# A nanobody against an archaeal NYN domain protein

The starting nanobody sat against an archaeal NYN domain-containing protein mainly through CDR2 and the neighbouring framework, with CDR3 at the margin. Every structure and binding outcome here was predicted by computer rather than measured.

Target: MSSRAERIAVFLDFKTFNQLEMLSDLMEKLRGMGRIIRATLFIGQDEISSARDYLPEIAKLGLEPVVTVFSKGVKATLDVVESCYREDLSVLVLGWSDDSLLPPLLEVRERKKIWMITREGEPLEDIRKIADKVIEFEER

Starting nanobody: QVQLQESGGGLVQPGGSLRLSCAASGDISEKSDIGWYRQSPGKQRELVATIFKSGYFLHVYSVKGRFTISRENAKNAWYLQMNSLKPEDTGVYYCHAFIPFGRDSWGQGTQVTVSS

Numbering is sequential along each chain and follows no antibody scheme.

The site had two parts. Along the target's V134–E138 strand, binder F57, H59 and Y61 made backbone hydrogen bonds, much as in a β-sheet. On an adjacent helix, target K29 took hydrogen bonds from binder Y37 and T50, and binder F52 lay against target D25 and K29. Binder S54, Y56 and L58 filled out the contact.

## K31I/F57R/G102K

The first candidate, K31I/F57R/G102K, was predicted to bind more tightly and became the baseline. Binder R57 kept the backbone bond to target E138 and added a salt bridge to it, giving up the phenylalanine's packing on target R140. Positions 31 and 102 made no steady contact before or after. Elsewhere, binder D33 paired with target K29 and binder S32 bonded to target E28, while binder K53 lost its salt bridge to E28. Arginine plausibly suits the acidic strand, but no mutation can be credited alone.

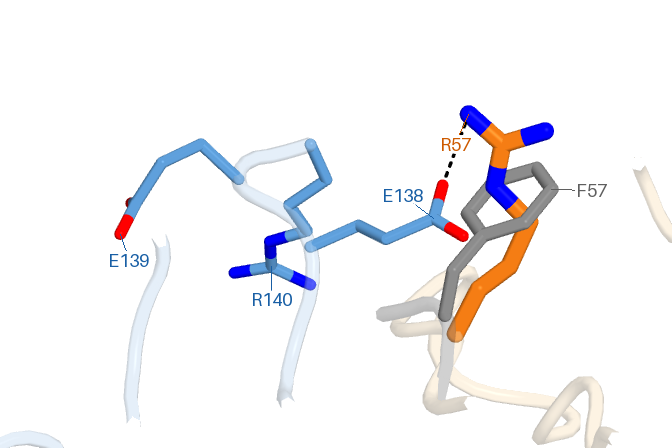
F57R near target E138, E139 and R140, with the old side chain gray, the new one orange and target residues blue. Dashes in these pictures mark polar contacts in a single prediction; only those that persist from model to model count as bonds in the text.

## F52Q/S54T/Y56T

Computed binding fell sharply with F52Q/S54T/Y56T, and no reliable pose emerged. In the baseline, binder F52 and Y56 both leaned on target F137, while binder S54 hydrogen-bonded to target D25. Removing two aromatic rings and adding a branch at 54 may have disrupted this cluster, though the effects cannot be separated.

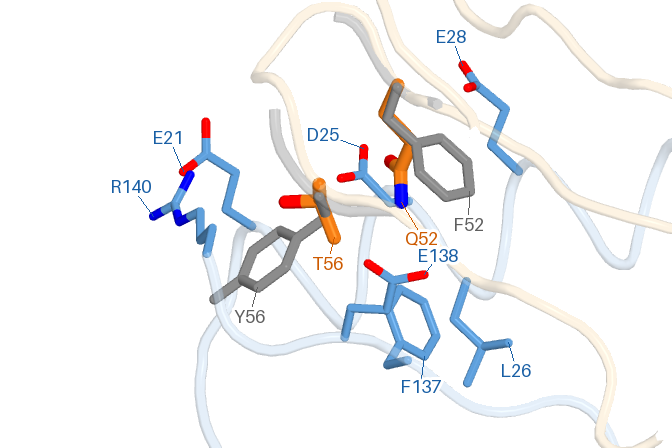
Y56T and F52Q laid onto the baseline pose, near target E21, D25, F137 and R140.

## S54K

S54K was predicted to bind far more weakly, with no dependable placement on the target. The binder's serine had fitted against target E21 and bonded to both D25 and R140. Lysine might seem a natural partner for the two acids, but it is probably too long to replace a close-range hydroxyl bond.

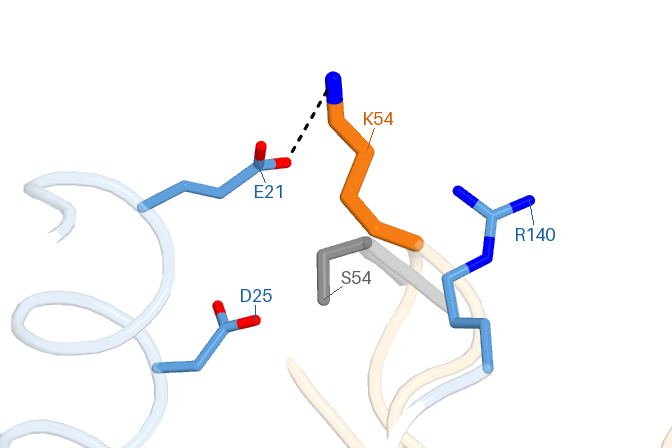
S54K beside target E21, D25 and R140.

## H59W

With H59W, computed binding dropped steeply. Tryptophan kept the backbone bond to target E136 and the contacts with E138, but lost histidine's additional hydrogen bond and packing with E136. The larger ring may fit poorly between these glutamates, and small packing gains at binder L58 and Y61 did not compensate.

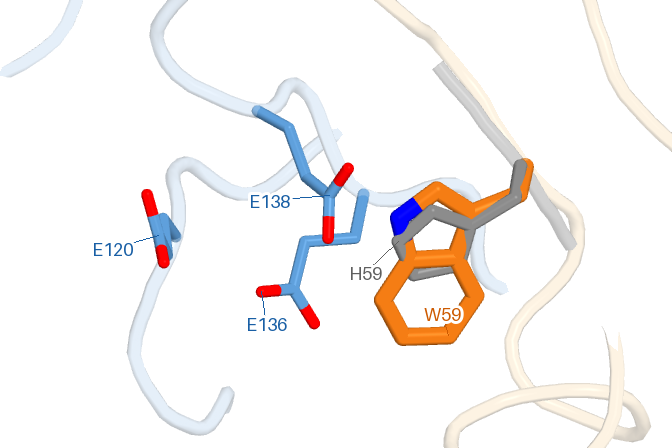
H59W with target E120, E136 and E138.

## Y56K

The Y56K candidate was predicted to bind much more weakly and had no convincing pose. Binder Y56 had hydrogen-bonded to target Q19 and rested against E21, M22, F137 and R140. A flexible, charged chain may be a poor match for a partly hydrophobic spot with an arginine nearby.

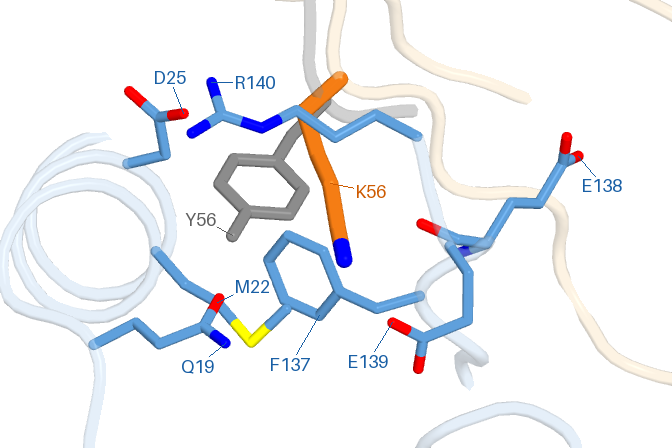
Y56K superimposed on the baseline pose, near target Q19, M22, F137 and R140.

## S32T/F52L/P100K

S32T/F52L/P100K brought a large fall in computed binding. Binder T32 only grazed target E28, where serine had made a hydrogen bond, and K100 lost proline's faint contact with the same residue. L52 retained phenylalanine's partners, target D25, K29 and F137, but binder T50 lost its bond to K29. The weakened hold on the helix could explain the result, without singling out a mutation.

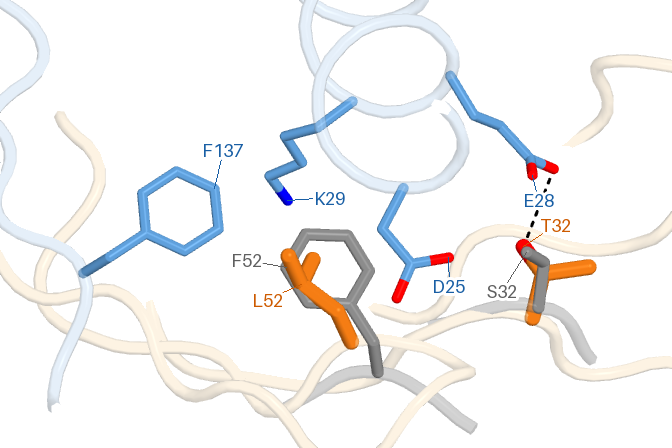
F52L and S32T near target D25, E28, K29 and F137.

## Y56L/R57F/H59N

Predicted binding was also far weaker for Y56L/R57F/H59N, which could not be placed reliably. It replaced the binder's tyrosine against target F137, the arginine paired with target E138 and the histidine bonded to target E136 and E138. Any of these changes could have contributed.

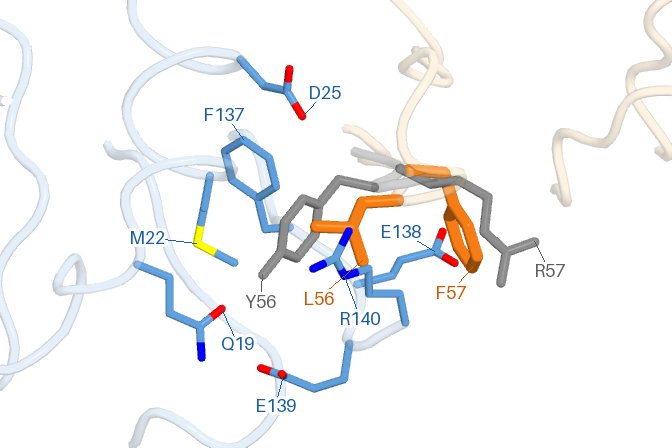
Y56L and R57F laid onto the baseline pose, near target M22, F137, E138 and R140.

## G55P

G55P sent computed binding down sharply and left the pose uncertain. Binder G55 had only brushed target R140, so lost contacts explain little. More likely, proline could not adopt the backbone shape that this CDR2 turn needs to position residues 54 and 56.

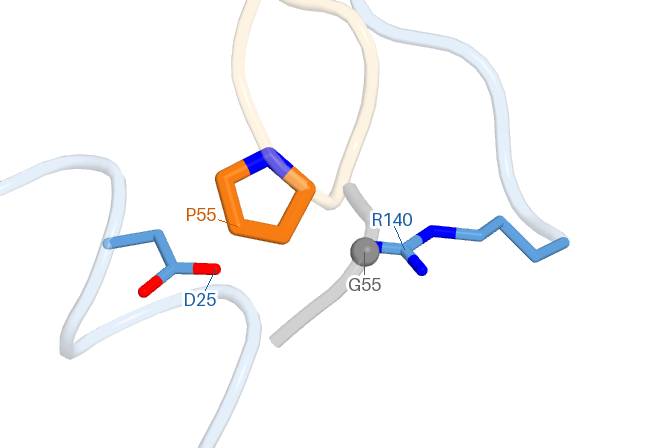
G55P near target D25 and R140.

## I99L

Computed binding went up with I99L, which was carried into the baseline. Neither side chain at this CDR3 position touched the target steadily, so the contacts do not explain the gain.

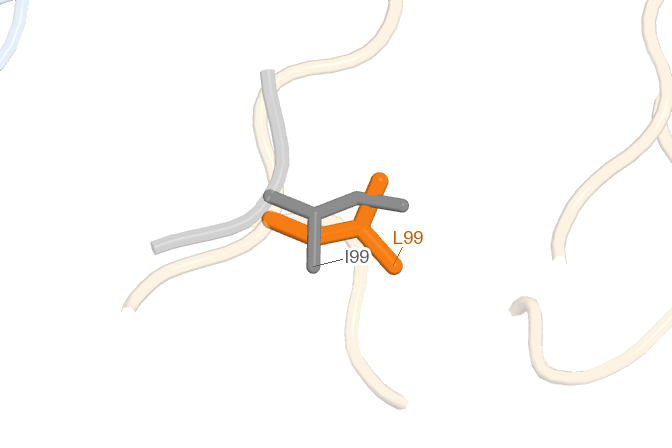
I99L, with no target residue close enough to be drawn.

## Y56F

Y56F left predicted binding about the same and was not kept. Phenylalanine preserved the packing on target E21, M22, F137 and R140 but lost the hydrogen bond to Q19. The tyrosine hydroxyl therefore appeared dispensable.

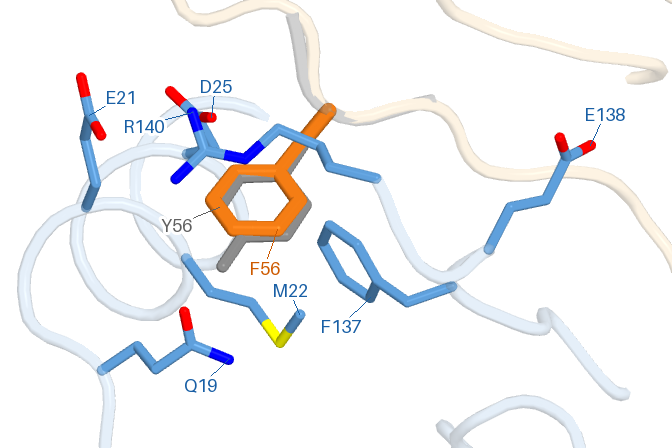
Y56F among target Q19, E21, M22, F137 and R140.

## Y56N

The Y56N candidate was predicted to bind more tightly and became the baseline. Asparagine gave up the contacts with target Q19, E21 and M22, stayed against F137, and hydrogen-bonded to D25 and the backbone of R140. Its short amide thus linked the target's helix to the loop beyond the strand, apparently outweighing the lost ring. Nearby, binder L58 gained packing on target K29 and binder Y61 on target P123. Binder F52 lost touch with target F137, and binder H59 with target E138.

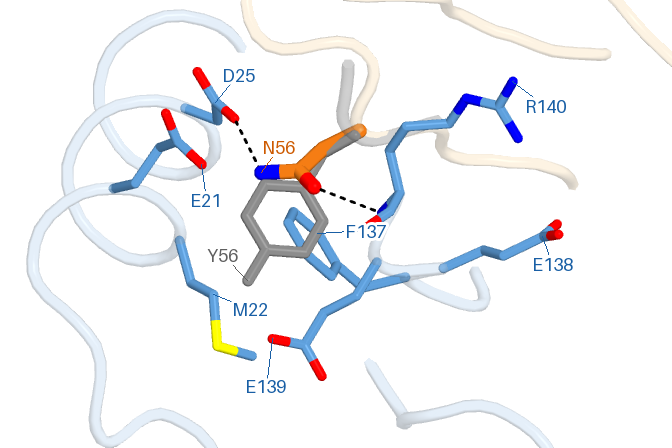
Y56N with target D25, F137 and R140.

## F98Y

Computed binding was essentially unchanged by F98Y, so the baseline stood. Either ring at this binder position lay against target E28 and G32, and the added hydroxyl found no steady hydrogen bond.

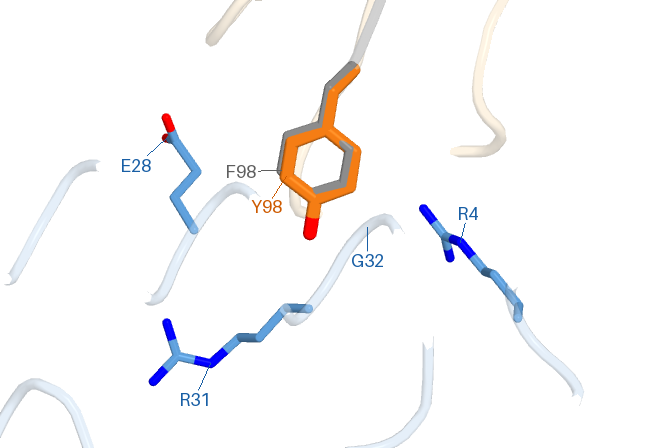
F98Y near target R4, E28, R31 and G32.

## N56L

N56L was predicted to bind far more weakly, and no trustworthy pose remained. Leucine is close to asparagine in size but cannot make its hydrogen bonds to target D25 and R140. Since phenylalanine had been tolerated, the position seems to accept either a well-placed amide or a broad, flat ring, and leucine offers neither.

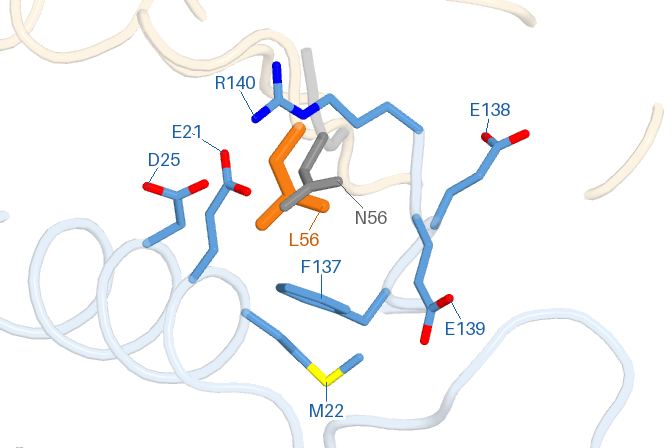
N56L superimposed on the baseline pose, near target D25, F137 and R140.

## S32G/G55M/L58F

Combining S32G/G55M/L58F lowered computed binding greatly. Binder G32 lost the hydrogen bond to target E28, while M55 packed on target R140. Binder F58 kept leucine's contacts with target K29, I135 and F137 and also reached L26 and I117. The extra packing did not rescue the candidate, perhaps because of crowding, strain in the turn or the missing bond.

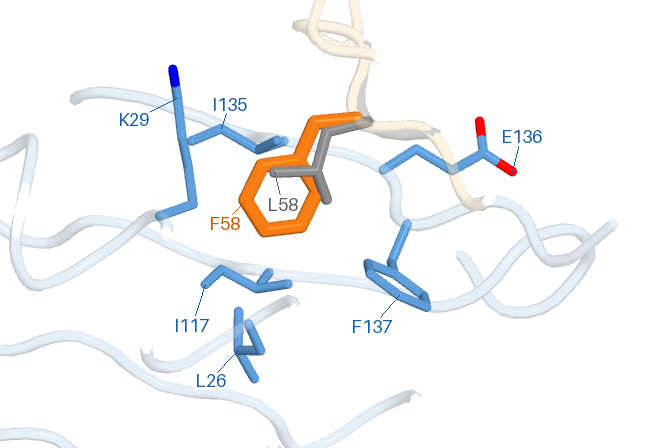
L58F among target L26, K29, I117, I135 and F137.

## G55A/L58T/D104E

For G55A/L58T/D104E, predicted binding was much weaker and the pose unresolved. Threonine put a smaller, polar group where binder L58 had packed on target K29, I135 and F137, and alanine may have constrained the turn. Binder D104 had only skimmed target G32. No individual effect was isolated.

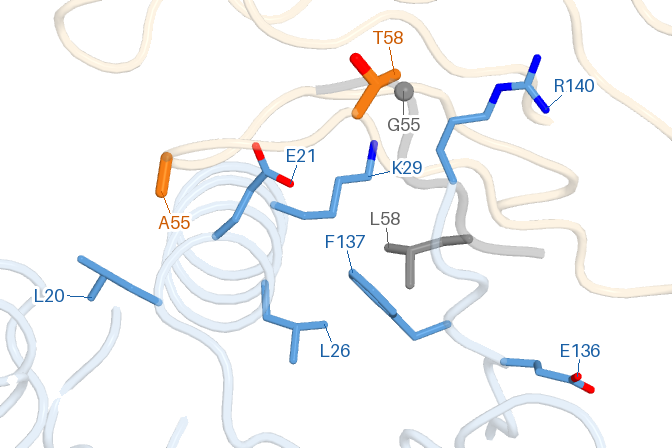
L58T and G55A laid onto the baseline pose, near target L26, K29, F137 and R140.

## What this target wants from a binder

The best design carried K31I/Y56N/F57R/I99L/G102K. It was predicted to bind far more tightly than the start, with a confidently modelled interface.

Final nanobody: QVQLQESGGGLVQPGGSLRLSCAASGDISEISDIGWYRQSPGKQRELVATIFKSGNRLHVYSVKGRFTISRENAKNAWYLQMNSLKPEDTGVYYCHAFLPFKRDSWGQGTQVTVSS

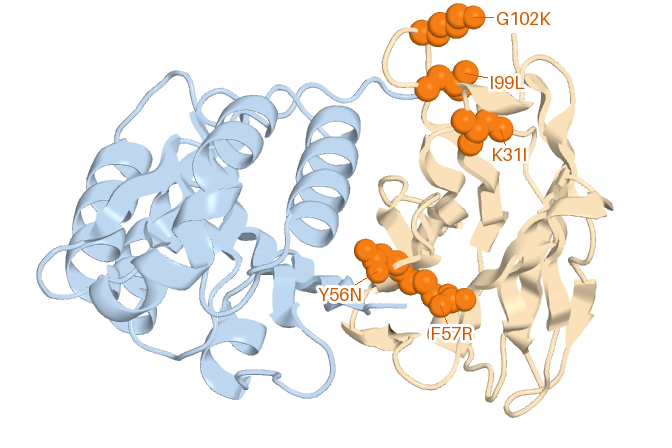
The final complex, with the target pale blue, the binder pale orange and side chains that differ from the start as orange spheres.

The predictions favor a binder that pairs its backbone with the target's V134–E138 strand, through positions 57, 59 and 61, while holding the neighbouring helix. Histidine at 59 was much preferred to tryptophan. Arginine at 57 came with a predicted gain, although its salt bridge was not evident in the final model. Binder K64 supplied a salt bridge to target E136.

On the helix, the favored design surrounded target K29 with binder D33, Y37, T50 and F52, and offered short polar side chains to the acids: binder S32 to target E28, and binder S54 and N56 to target D25. Position 56 did best with asparagine and tolerated tyrosine or phenylalanine. Leucine at 99 also helped, for unexplained reasons.

The predictions argue against lysine at 54 or 56, despite the nearby acids, and against leucine at 56 or proline at 55. Keeping S32, F52, G55 and L58 looks prudent, though apart from G55P their replacements were tested only in combinations.